# Mutating a nanobody against restriction endonuclease subunit S

A tyrosine offers its broad aromatic ring from a loop of the target, restriction endonuclease subunit S from Alphaproteobacteria. A 117-residue nanobody was modelled against this loop and its surroundings. All structures and outcomes described here were computed, and none was measured in an experiment.

Target: METKYNIGDIFLRGFAYPTEWEVINIKLINDIVHYELKDVRSPKSVVLSEWALIKDDSWKFHKSGNSVNQQED

Starting nanobody: EVQLVESGGGLVQPGRSLTLSCAASGSYDIDDVDGWYRQAPGKQRELVAAIKEDRTRYADSVKGRFTISRDNAKNSIYLQMNSLRPEDTALYYCAREVFSYSVRTYWGQGTQVTVSS

Computed backbone of the complex, before any changes:
Amino acid sequence: METKYNIGDIFLRGFAYPTEWEVINIKLINDIVHYELKDVRSPKSVVLSEWALIKDDSWKFHKSGNSVNQQED
Amino acid sequence: EVQLVESGGGLVQPGRSLTLSCAASGSYDIDDVDGWYRQAPGKQRELVAAIKEDRTRYADSVKGRFTISRDNAKNSIYLQMNSLRPEDTALYYCAREVFSYSVRTYWGQGTQVTVSS
Repeated sequence: METKYNIGDIFLRGFAYPTEWEVINIKLINDIVHYELKDVRSPKSVVLSEWALIKDDSWKFHKSGNSVNQQED
Repeated sequence: EVQLVESGGGLVQPGRSLTLSCAASGSYDIDDVDGWYRQAPGKQRELVAAIKEDRTRYADSVKGRFTISRDNAKNSIYLQMNSLRPEDTALYYCAREVFSYSVRTYWGQGTQVTVSS
């Protein structure tokens, strides 16, 4: 399964006070790629199609999971 | 569905203070982000201050001079503007970002602040 984003990738949500959301799961729903994104600071999560995540200006790719996994402290 | 009405703008001398108020209708959700923006003629609208829960964020040009606050009981957002400068002259907008799957931003009509001798 080819996907544009990977588990561990971080997105920013919102404009005036962006919050960080991590891709924690990738699902196929009716053969369409969906991402489960979890707020880093809360137990909240949302599920978005790949199309919705790409086209929605309120979501911005921030960091690759590889970058985040390499950062400590 | 959310309506925002700003007030408190006016003409003031440099160095003086103003308090802007924003009355919101509709319910407040803890995930919502309230903010003040400003737009001077010929410039892009810029964020001045934002508040989410108990956290605040300011543009560098206003840090230490402006303070955003929220009164949840009155569903109102405030901007205290101290030590006003001519470059603070702008139309000031209140905004609320409402979160669901995406972000919907509701805007007020704006209130004019003019800082001039």

Numbering runs sequentially along each chain, and residues belong to the binder unless marked as the target's. CDR2 lay against that tyrosine, target Y17, while CDR3 ran along target R13 to A16. Each mutant was made from, and compared with, the incumbent, the best design so far.

1. D31G/S102G removed a CDR1 salt bridge to target K44 and a CDR3 serine that grazed target D56 and S58. According to the structural model, the pair decreased binding. No reliable pose emerged, perhaps because two glycines made the loops too flexible.

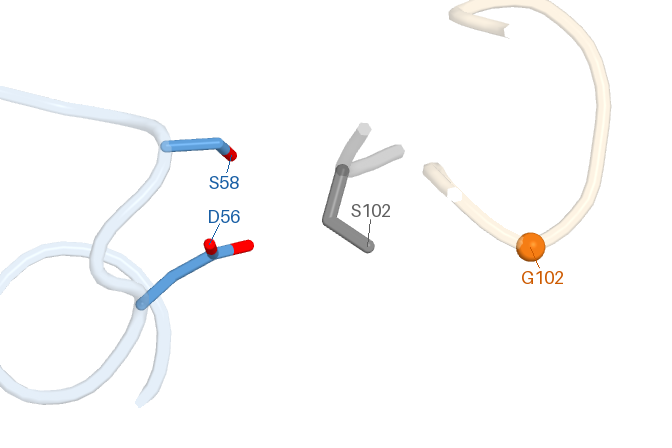
S102G overlaid on the earlier pose near target D56 and S58, with the old side chain gray, the new residue orange and target residues blue. Throughout, dashed lines are the polar contacts of just the one model drawn; the text counts only contacts that most of the models share.

2. S102Q/T105V changed the same serine and a CDR3 threonine that brushed target F15. With these mutations, the binder was expected to bind more tightly, and it became the incumbent. V105 packed against target F15, while Q102 only skimmed target R13 and D56. V103 gained contact with target R13, and E97 stopped packing against target A16. Replacing a hydroxyl with a methyl plausibly suited the phenyl ring, though neither mutation was tested alone.

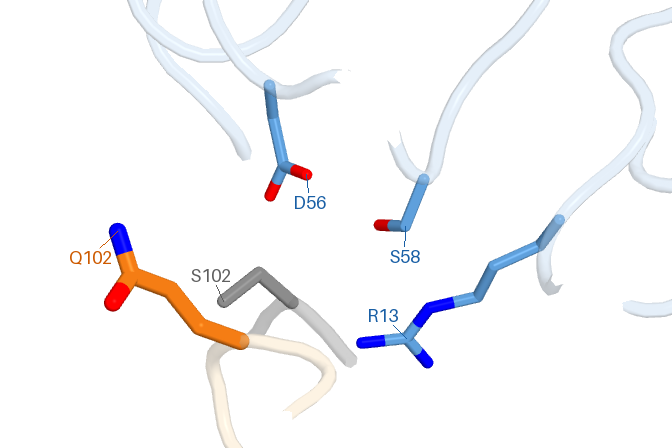
S102Q with target R13, D56 and S58.

3. D31A/R55G removed the salt bridge to target K44 and a CDR2 arginine lying against target Y17 and the like-charged target R41. The complex was predicted to be far weaker than the incumbent's. It had no dependable pose; losing cover for the tyrosine may have outweighed any relief from repulsion.

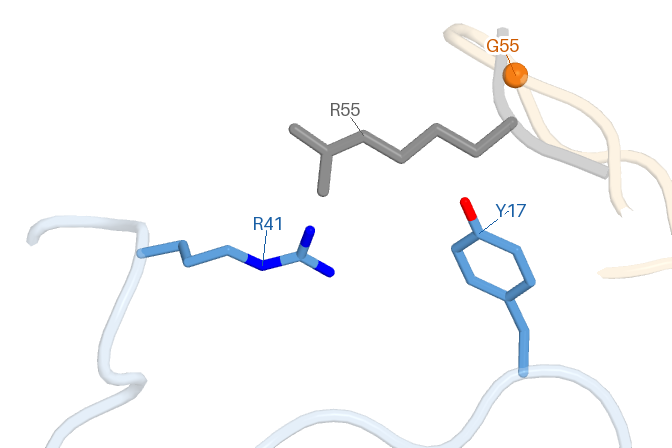
R55G with target Y17 and R41.

4. R55K/V103I exchanged that arginine and enlarged a CDR3 valine nestled among target R13, F15 and S58. Introducing the pair decreased predicted affinity. K55 still met target Y17, but I103 lost target R13 and F99 lost target G14, suggesting that the extra carbon displaced CDR3.

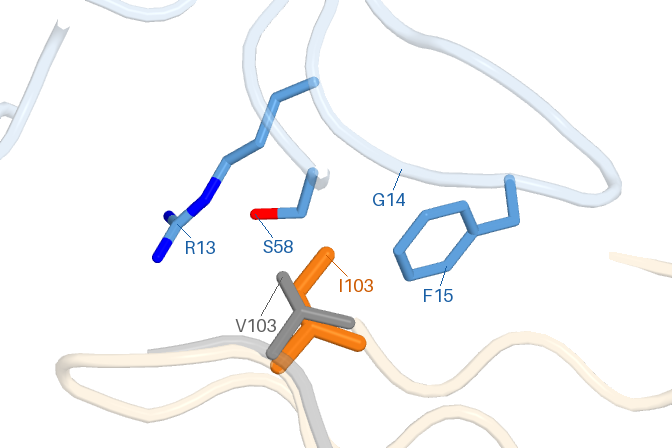
V103I with target R13, G14, F15 and S58.

5. D31W/A50V enlarged both the aspartate paired with target K44 and a CDR2 alanine resting on target A16 and Y17. In the model, binding fell sharply. The binder could not be placed with confidence, so crowding was only a possible explanation.

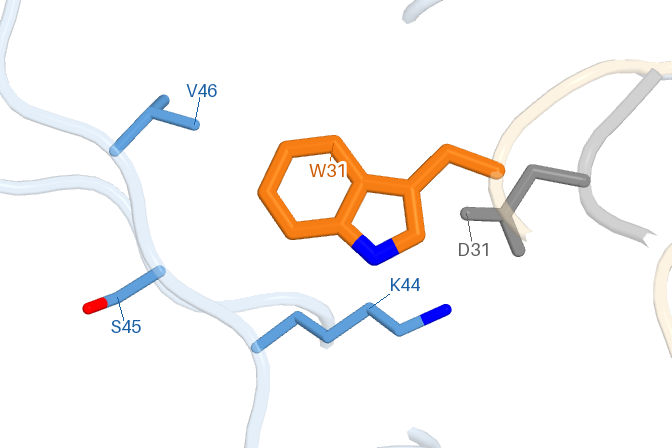
D31W with target K44, S45 and V46.

6. D31S/F99Y replaced the same aspartate and added a hydroxyl to the CDR3 ring lying on target R13 and G14. Tighter binding was expected, and this mutant became the incumbent. Y99 kept both contacts, while S31 had no lasting partner. The salt bridge thus appeared dispensable, but the contacts did not explain the gain.

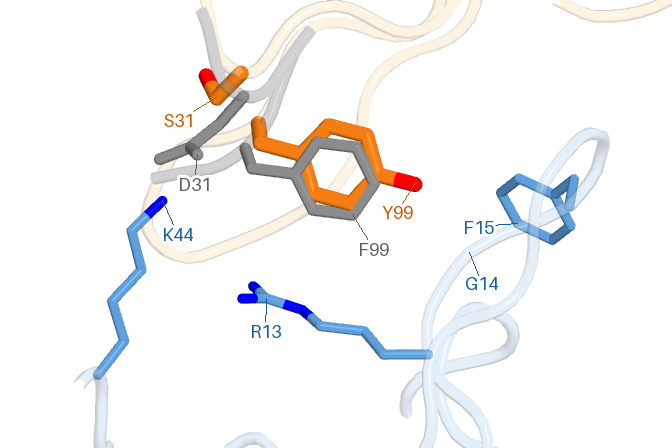
D31S/F99Y with target R13, G14, F15 and K44.

7. R57V/Y101L altered a CDR2 arginine that hydrogen-bonded to the target A16 backbone and leaned on target Y17, plus a CDR3 tyrosine that touched target L48 and made a backbone hydrogen bond to target R13. The modelled complex held less tightly than the incumbent's. L101 preserved both contacts and V57 still met target Y17, leaving the arginine's lost hydrogen bond as one possible cost.

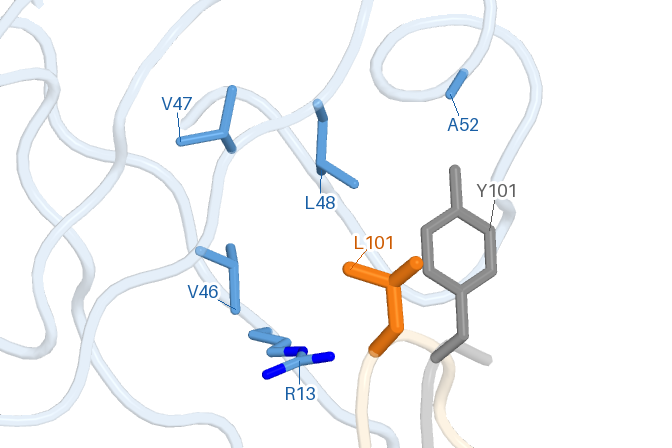
Y101L with target R13, V46, V47, L48 and A52.

8. R57I/Q102G replaced that arginine and the glutamine skimming target R13 and D56. These mutations greatly decreased computed affinity. No trustworthy pose was found; a branched residue in CDR2 together with a looser CDR3 may have disturbed the fit.

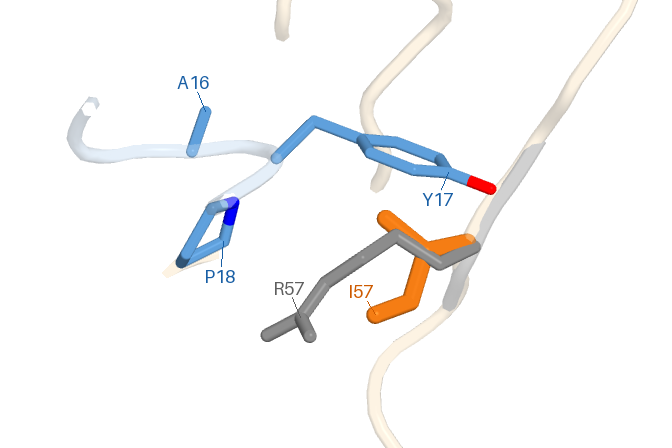
R57I overlaid on the earlier pose near target A16, Y17 and P18.

9. R55F/Y99H changed the arginine beside target Y17 and R41 and the tyrosine on target R13 and G14. According to the model, binding decreased. F55 stayed against target Y17, but H99 hardly reached its partners, suggesting that the smaller, more polar ring covered them poorly.

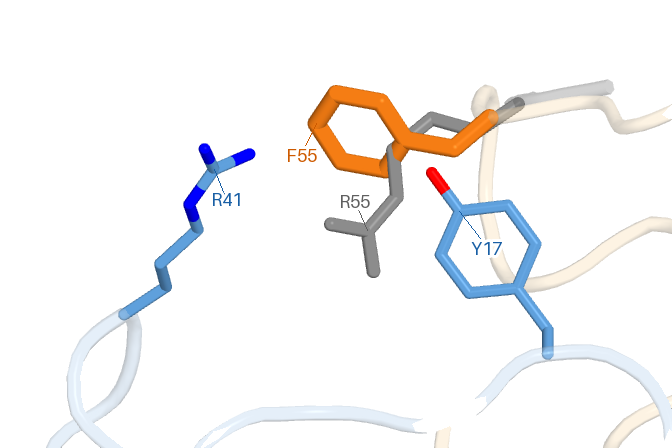
R55F with target Y17 and R41.

10. R55W/R57N replaced both arginines on target Y17, including the one bonded to target A16. The binder was expected to bind less tightly. Both new residues touched the tyrosine, but the hydrogen bond was gone. Removing the positive charge near target R41 was apparently not enough to offset the other changes.

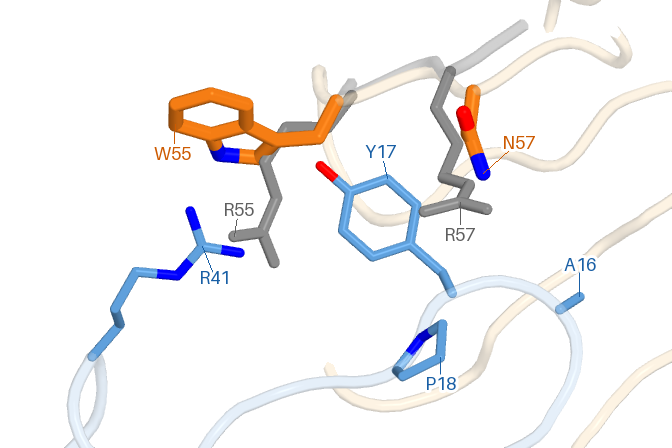
R55W/R57N with target A16, Y17, P18 and R41.

11. S100G/Y101Q changed two CDR3 residues with backbone hydrogen bonds to target R13, the second also resting on target L48. The predicted complex was tighter than the incumbent's, and the mutant took its place. Both bonds survived, and Q101 traded the leucine contact for a hydrogen bond to the target V47 backbone. An amide may suit that strand better than a ring, although the glycine could also have helped.

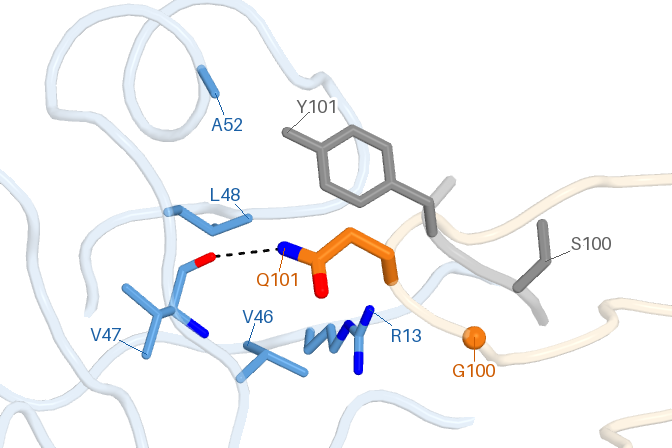
S100G/Y101Q with target R13, V46, V47, L48 and A52.

12. E97I/G100K replaced the CDR3 glutamate that hydrogen-bonded to the backbone of target F15 and A16, and the glycine bonded to target R13. Introducing them cut predicted affinity steeply, leaving no credible pose. Isoleucine's side chain cannot accept hydrogen bonds, and lysine may have been repelled by target R13; either could have been responsible.

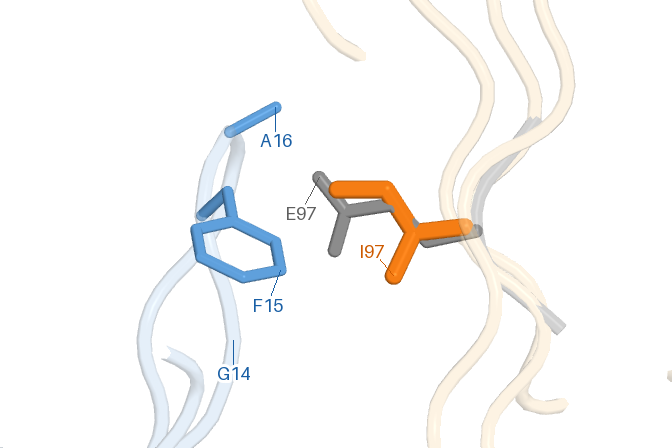
E97I overlaid on the earlier pose near target G14, F15 and A16.

13. T56L/V103L changed a CDR2 threonine grazing target Y17 and the valine among target R13, F15 and S58. The model indicated decreased binding. L56 remained peripheral, while L103 lost target R13 and Y99 lost target G14, again suggesting limited room at position 103.

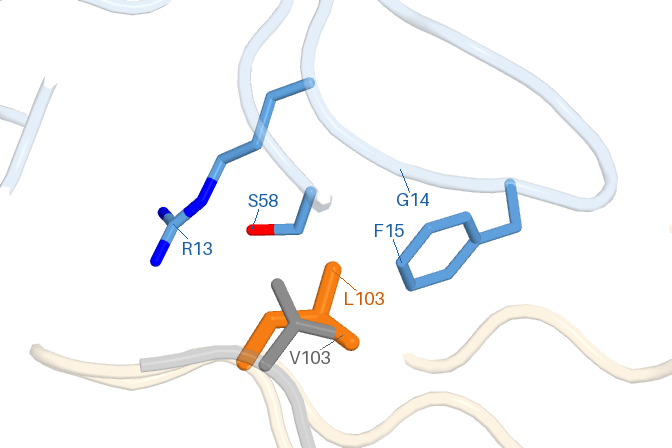
V103L with target R13, G14, F15 and S58.

14. R57N/Q102S shortened the arginine on target A16 and Y17 and the glutamine near target R13 and D56. The binder was expected to bind about as tightly, and the incumbent stayed. S102 kept the light contacts, and N57 met target Y17 without bonding to target A16. That hydrogen bond therefore seemed nonessential, at least in this combination.

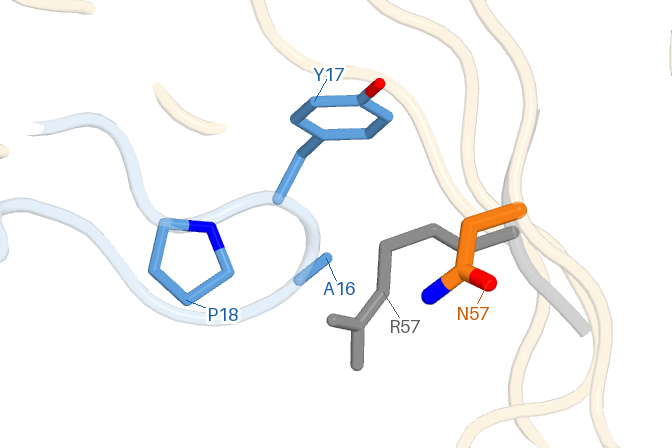
R57N with target A16, Y17 and P18.

15. Q101V/V103I removed the amide bonded to target V47 and enlarged the valine on target R13, F15 and S58. The computed complex was weaker than the incumbent's. I103 retained all three partners, but V101 kept only its backbone bond to target R13, and Y99 lost target G14. Both the missing amide and a nudged loop may have contributed.

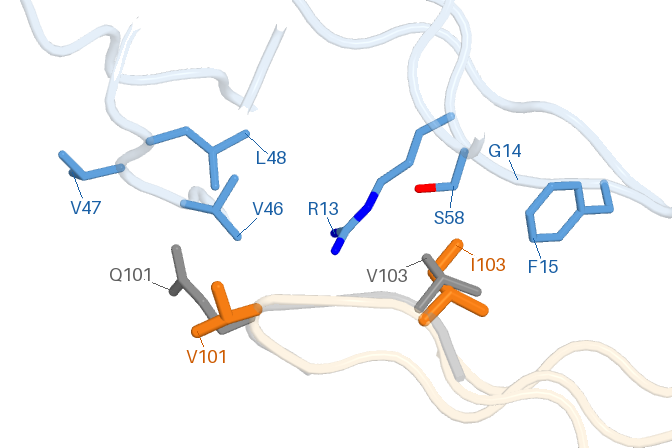
Q101V/V103I with target R13 to F15, V46 to L48, and S58.

16. K52F/R57L put hydrophobic residues in place of a CDR2 lysine lying on target Y17 and T19 and the arginine on target A16 and Y17. The pair greatly reduced predicted affinity. With no well-defined pose, the cause was uncertain, though long, flexible side chains may fit around the tyrosine more easily.

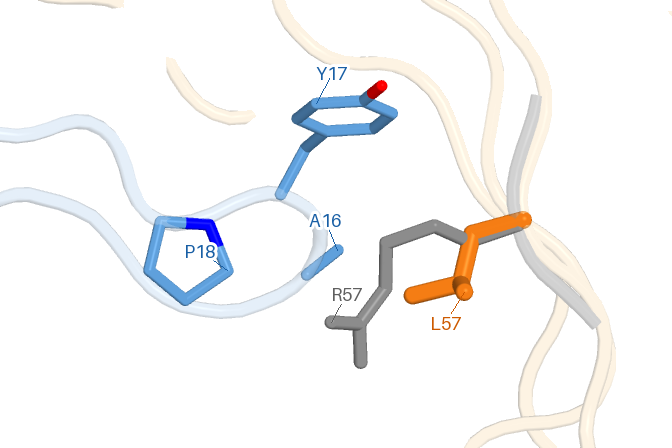
R57L overlaid on the earlier pose near target A16, Y17 and P18.

17. E97D/G100A shortened the glutamate holding the backbone of target F15 and A16 and added a methyl to the glycine bonded to target R13. Modelled binding was about unchanged, so the incumbent remained. The pose shifted, however: D97 formed a salt bridge with target R13, and R45 another with target D57. A100 and R55 made backbone hydrogen bonds to target K44 and Y17, respectively, and Y37 met target F15. These gains perhaps balanced the loss of the glutamate's bonds and of CDR2 packing against target A16 and T19.

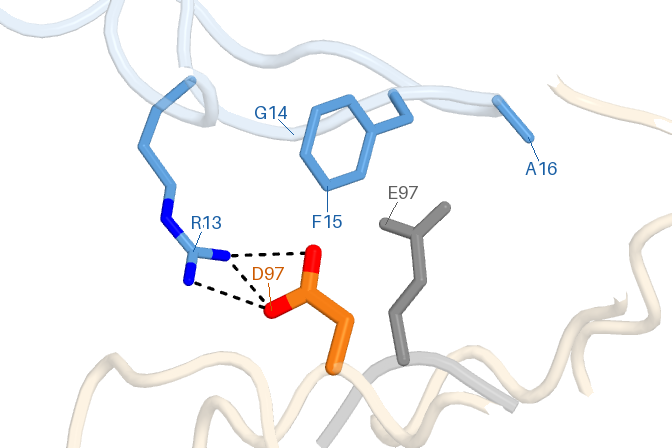
E97D with target R13, G14, F15 and A16.

The best design overall came from mutant 11: EVQLVESGGGLVQPGRSLTLSCAASGSYDISDVDGWYRQAPGKQRELVAAIKEDRTRYADSVKGRFTISRDNAKNSIYLQMNSLRPEDTALYYCAREVYGQQVRVYWGQGTQVTVSS

It carried D31S/F99Y/S100G/Y101Q/S102Q/T105V and was predicted to bind far better than the starting nanobody, with moderate confidence in its interface.

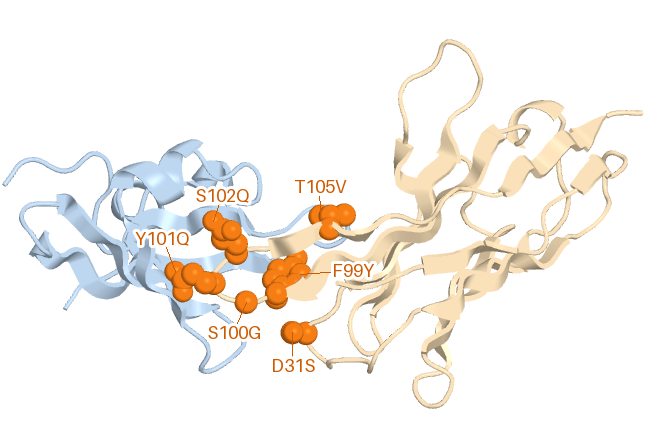
The final complex, with the target pale blue, the binder pale orange and side chains that differ from the start as orange spheres.

Against this target, the predictions favored hydrogen bonds to exposed backbone combined with close packing around two aromatic rings. In CDR3, that meant glutamate at 97 for the backbone of target F15 and A16, a large ring at 99 over target R13 and G14, a small residue at 100, and glutamine at 101 reaching target V47. Valines at 103 and 105 covered target F15. In CDR2, the favored design kept the small A50 against target A16 and the long K52, R55 and R57 around target Y17.

The predictions disfavored mutants with extra bulk at 103, glycine at 102, aliphatic residues at 57 or any tested replacement of R55, whereas the salt bridge from position 31 could be spared. Because mutations always came in pairs, each single-position preference remains an inference.